# Substitutions in a nanobody designed against a bacterial carrier domain

The target, a bacterial carrier domain-containing protein: MNDENLNKLTDVFRTLFNYPDLVLHDGLVAADVPGWDSFNHINLIINIEEEFGVQFTNDEVTKMQNIGDLKKILALKIPA

The starting nanobody: EVQLVESGGGLVQPGGSLRLSCVGSGRYVHLYEMGWYRQAPGQEPEFLARIDFFGDTNYADSVKGRFTISRDLAKSTVYLQMDYLKPEDTAVYYCNAYLIVGGTEAWGQGTQVTVSS

Co-folded model of the target and the binder:
């Protein structure tokens, strides 16, 4: 995942969770981010899909256990 | 927008079974909670079952143990398996989709289920 796309993804997280210093390390999980409940989980997916022009399947989203998983899946969805 | 198409309704004898299907399509359909309602003539709509985004199910007491909701994520399809059907189950069955973000809701056209000798 290139630096430009990582910066875009980081900005989505920082804005949505009102967490301006958040760093998306691969081990980051929902418990590490205040306010990451079911509502904001769905809201996060919507914002990522809009930002990158992609669409995740339910299976892809439910397999995401940490930010590393998200980065990996997102990289496969972004057009080459 | 989200569109829902039900199928699987029909005429069945008391004690019989039917499986309803609802195929969803449209933007963000993969994020919607999906569920089933029914409405008999002259009655208010009745909630039956729902499966949320995470796969957790919820049932109305009136159908617990007889109806089962399930889904096929690859096909964007939700099912209602209805067992031990009774004449009082006669109604139009509607698929419902609900997106918690923004409160958006969609309904199918309905499929008739008739339980009669």

The site centred on a helical, nonpolar patch formed by target F39, I42, I45 and I46, with V61 nearby and polar S38, H41, E49, Q55 and N58 around it. Numbering is sequential along each chain and follows no antibody scheme. All structures and binding effects were computed, not measured, and may be mistaken.

## L31M, F54M and I100Y

The first mutant altered each binding loop. Binder L31 had touched target I42, I45 and I46, F54 target S38 and H41, and I100 target F39 and I42. Predicted affinity decreased. The complex could not be modelled reliably, and no single substitution could be blamed.

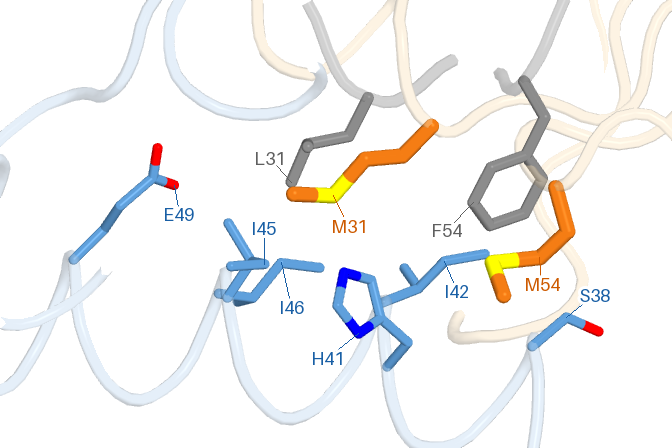
L31M and F54M near target S38, H41, I42, I45 and I46, with old side chains gray, new ones orange and target residues blue. Here and below, any dashes link polar atoms that lie close in one sampled model; the description keeps to bonds found in a majority of the models.

## L31F

Phenylalanine replaced the CDR1 leucine that lay against target I42, I45 and I46. This mutant underperformed the starting design in silico. Its placement was uncertain, but a rigid ring may fit poorly among these branched side chains.

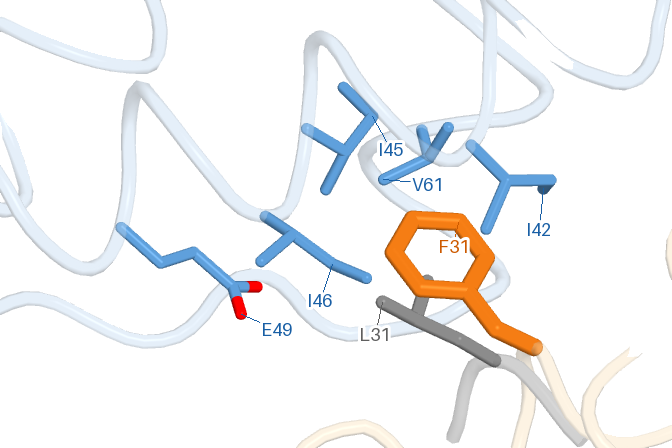
L31F laid onto the earlier pose, beside target I42, I45 and I46.

## I100F

In CDR3, the isoleucine touching target F39 and I42 became phenylalanine. Predicted affinity fell, and no dependable structure emerged to explain why.

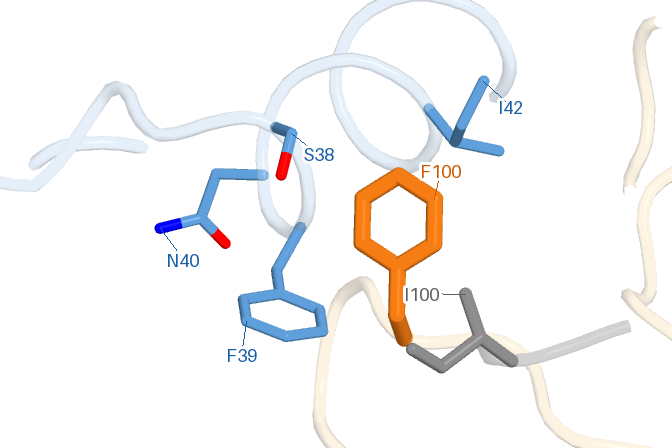
I100F beside target F39 and I42.

## F54W

Binder F54, which rested on target S38 and H41 from CDR2, was enlarged to tryptophan. Predicted affinity was essentially unchanged, so the starting design remained the current lead. A larger ring may be tolerated here, although its contacts were unresolved.

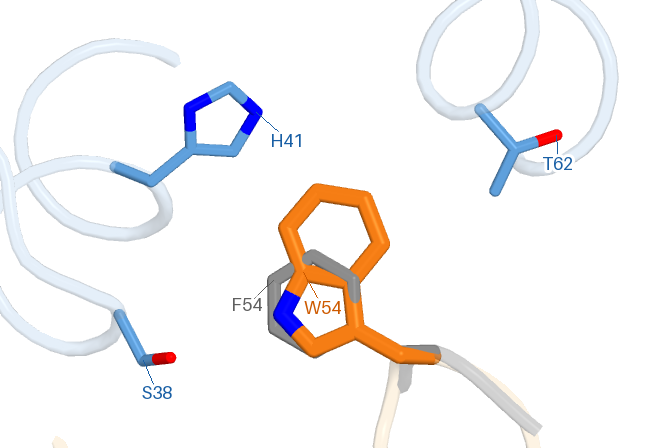
F54W with target S38, H41 and T62.

## H30N

Asparagine replaced binder H30, which had hydrogen-bonded to target E49, Q55 and the F56 backbone, and through its own backbone to target N58. Predicted affinity increased, and this mutant became the current lead.

The nanobody shifted, with N30 hydrogen-bonding to target T62. Binder R27 gained a salt bridge to target E49 and contact with Q55, while the G26 backbone bonded to target N58. In exchange, binder Y28 lost its bond to target E50, and L31 left target I45 and I46. The benefit probably came from this broader rearrangement of CDR1.

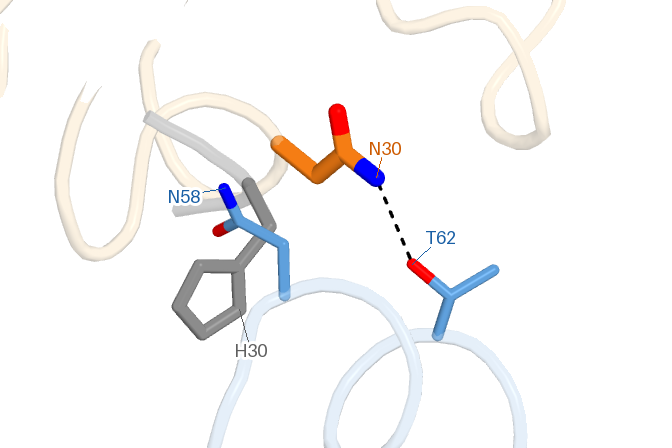
H30N near target N58 and T62, with the old binder laid onto the new pose.

## F53Y

A hydroxyl was added to binder F53, which now lay against target H41. The mutant underperformed the current lead in silico. Y53 kept that contact, touched target V61 and hydrogen-bonded to its backbone. In this setting, the bond may not have repaid the cost of removing water from the hydroxyl.

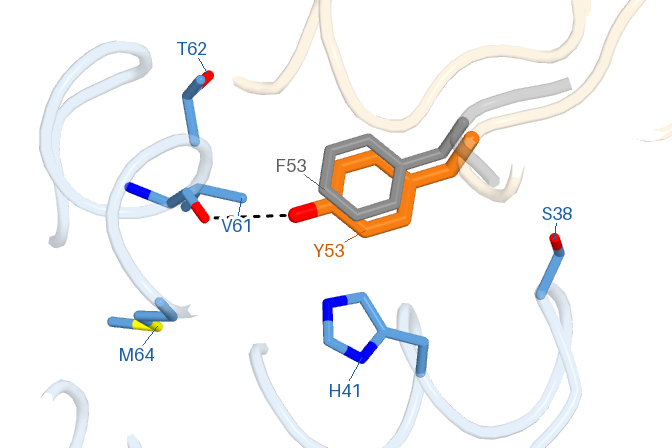
F53Y beside target H41, V61 and T62.

## R27N

Binder R27, paired with target E49 and resting on Q55, became asparagine. Predicted affinity decreased. N27 only grazed target F56, and hydrogen bonds to target N58 passed from binder G26 and Y28 to N30 and S76. Framework L73 also lost target T62. The short, neutral amide probably could not replace the salt bridge.

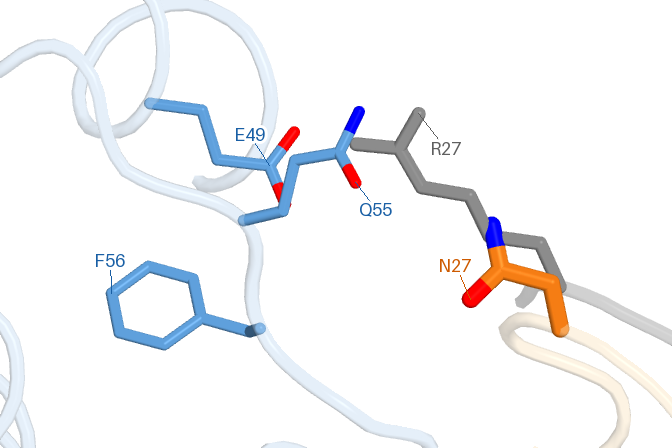
R27N with target E49, Q55 and F56.

## D52I

Isoleucine replaced the CDR2 aspartate that hydrogen-bonded to target S38. The result was lower predicted affinity. No reliable pose was found, but isoleucine's side chain cannot make that bond, a plausible cause.

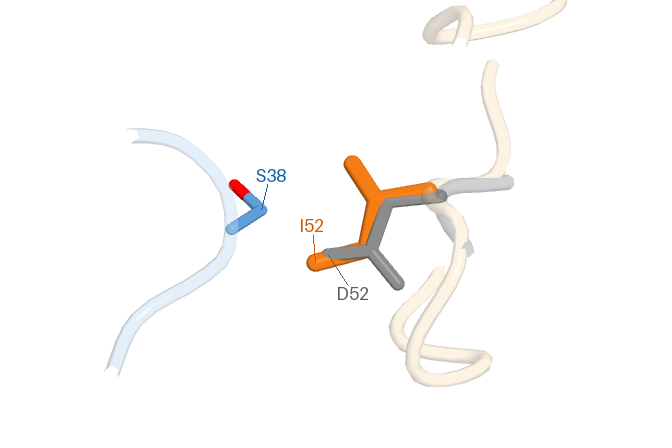
D52I beside target S38.

## F53Y, I100E and V101Y

Before these substitutions, binder F53 touched target H41, I100 target F39, and V101 target F39, I42 and N43. The combination underperformed in silico. All those contacts persisted, while Y53 bonded to the target V61 backbone and Y101 reached target I46. The contacts therefore did not explain the decline.

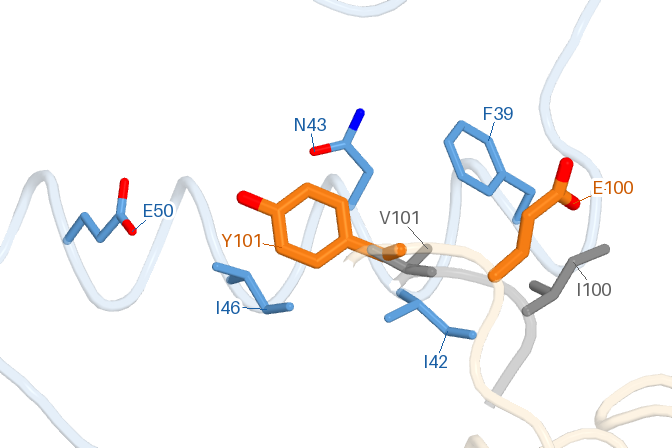
V101Y and I100E near target F39, I42, N43 and I46.

## R27K

Lysine preserved the charge of binder R27, the partner of target E49 and Q55. Predicted affinity dropped. K27 made only marginal contact with target E49, Q55 and N58. Together with R27N, this suggested that the salt bridge depended on arginine's reach and broad guanidinium group.

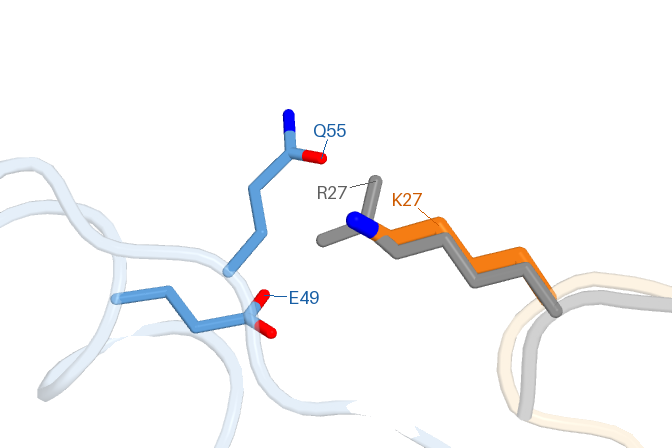
R27K with target E49 and Q55.

## G26I, D52R and L99I

This mutant changed binder G26, whose backbone bonded to target N58, D52, which bonded to target S38, and L99, which touched target I42. Predicted affinity decreased sharply, and the binding geometry was unresolved. Losing glycine's flexibility or aspartate's hydrogen bond could have contributed, but the effects were inseparable.

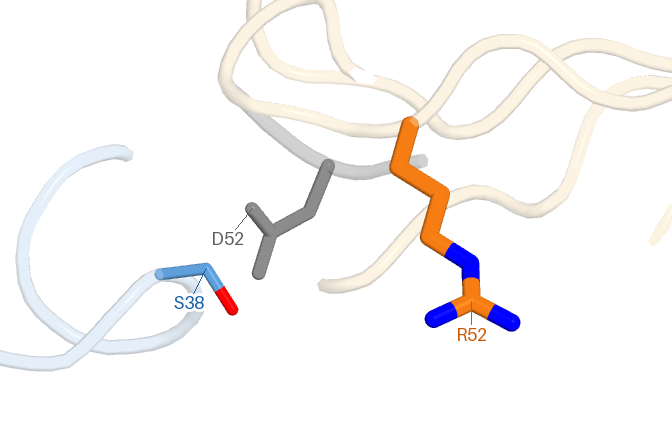
D52R beside target S38.

## L99F

The CDR3 leucine against target I42 became phenylalanine. A large increase in predicted affinity made this the current lead. F99 touched the same residue and gained no new partner. The ring may have covered I42 better or supported the loop, though the contacts alone did not account for the gain.

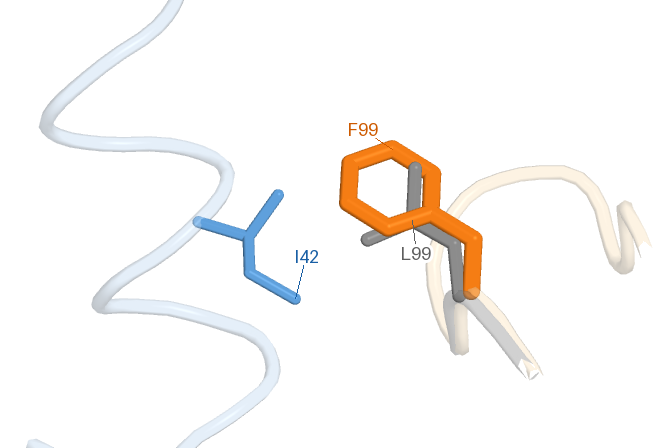
L99F beside target I42.

## R27V, L31F and F99L

Binder R27 had engaged target E49 and Q55, L31 target I42 and V61, and F99 target I42. Replacing them together gave a mutant that greatly underperformed in silico and could not be placed with confidence. This agreed with earlier single substitutions, which had favored arginine at 27, leucine at 31 and phenylalanine over leucine at 99.

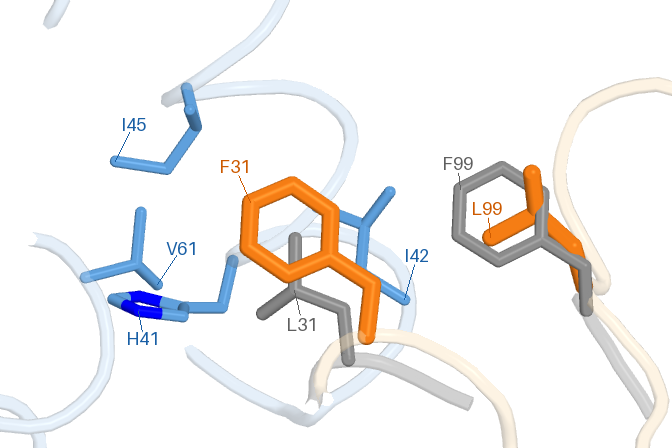
L31F and F99L near target I42, I45 and V61.

## F53Y alongside F99

Tyrosine again replaced binder F53, which in the current lead touched both target H41 and V61. Predicted affinity fell steeply. Y53 retained H41 but traded packing against V61 for a bond to its backbone, and binder L73 lost target T62. The polar bond was apparently a poor exchange in this background.

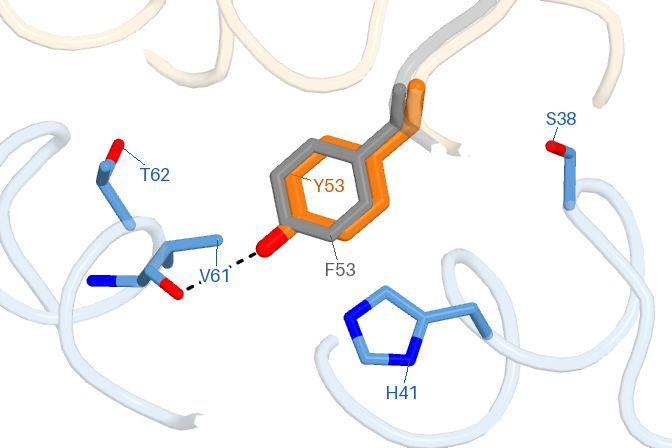
F53Y with target S38, H41, V61 and T62.

## V29I, V101Y and G102L

The backbone of binder V29 had bonded to target N58, V101 had touched target F39 and I42, and G102 had lacked a stable partner. The mutant outperformed the current lead in silico and replaced it.

I29 kept the backbone bond, Y101 added target N43 and I46, and L102 made no consistent contact. Binder F53 lost target V61, and F54 lost target S38. Tyrosine's wider coverage of the helix may have helped, but it was never tested alone and had also appeared in an underperforming mutant.

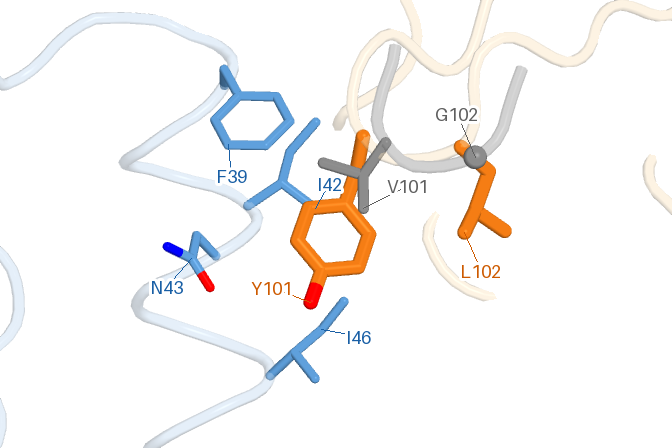
V101Y and G102L near target F39, I42, N43 and I46.

## F53Y, F99S and I100E

Binder F53, F99 and I100 had rested on target H41, I42 and F39, respectively. With the substitutions combined, predicted affinity increased, and all were retained.

Y53 kept target H41 and bonded to the V61 backbone, S99 only brushed target I42, and E100 still touched target F39. Binder Y28, L31 and D52 gained packing against target I42, I45 and S38, respectively, while I29 lost its bond to target N58. The small serine may have let the nanobody settle in a way that accommodated Y53, offsetting the lost ring, but no mutant isolated this effect.

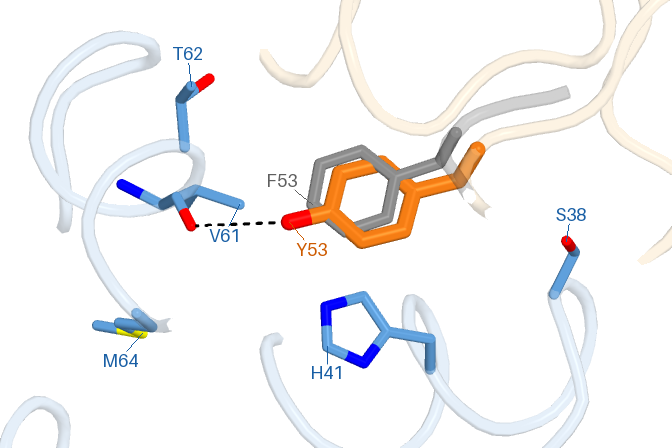
F53Y near target H41, V61, T62 and M64.

## The final design and what the target favors

This last mutant was the best overall, with predicted affinity far above the start and a confidently modelled interface. It carried V29I, H30N, F53Y, L99S, I100E, V101Y and G102L.

Its sequence: EVQLVESGGGLVQPGGSLRLSCVGSGRYINLYEMGWYRQAPGQEPEFLARIDYFGDTNYADSVKGRFTISRDLAKSTVYLQMDYLKPEDTAVYYCNAYSEYLGTEAWGQGTQVTVSS

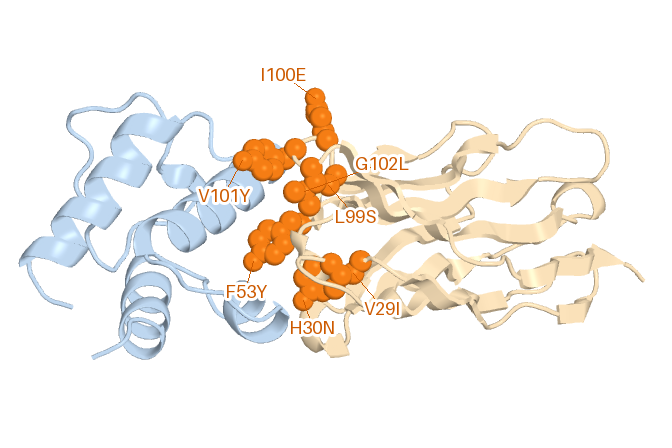
The final complex, with the target pale blue, the binder pale orange and side chains that differ from the start as orange spheres.

The predictions favored nonpolar and aromatic coverage of the target helix from F39 to I46, supplied by binder Y28, L31, Y101 and, in the final model, L102. Binder Y53 and F54 placed their rings against target H41. Around this core, the preferred polar partners were arginine at binder position 27 for target E49, asparagine at 30 for target T62 and aspartate at 52 for target S38, with the CDR1 backbone bonding to target N58.

The predictions argued against shortening R27, replacing D52 with a nonpolar residue, or putting phenylalanine at 31 or 100. Binder positions 53 and 99 appeared to depend on their surroundings. Phenylalanine was preferred at each in single comparisons, and Y53 was favored only together with S99 and E100 in the last background. An added hydrogen bond was not enough, by itself, to raise predicted affinity.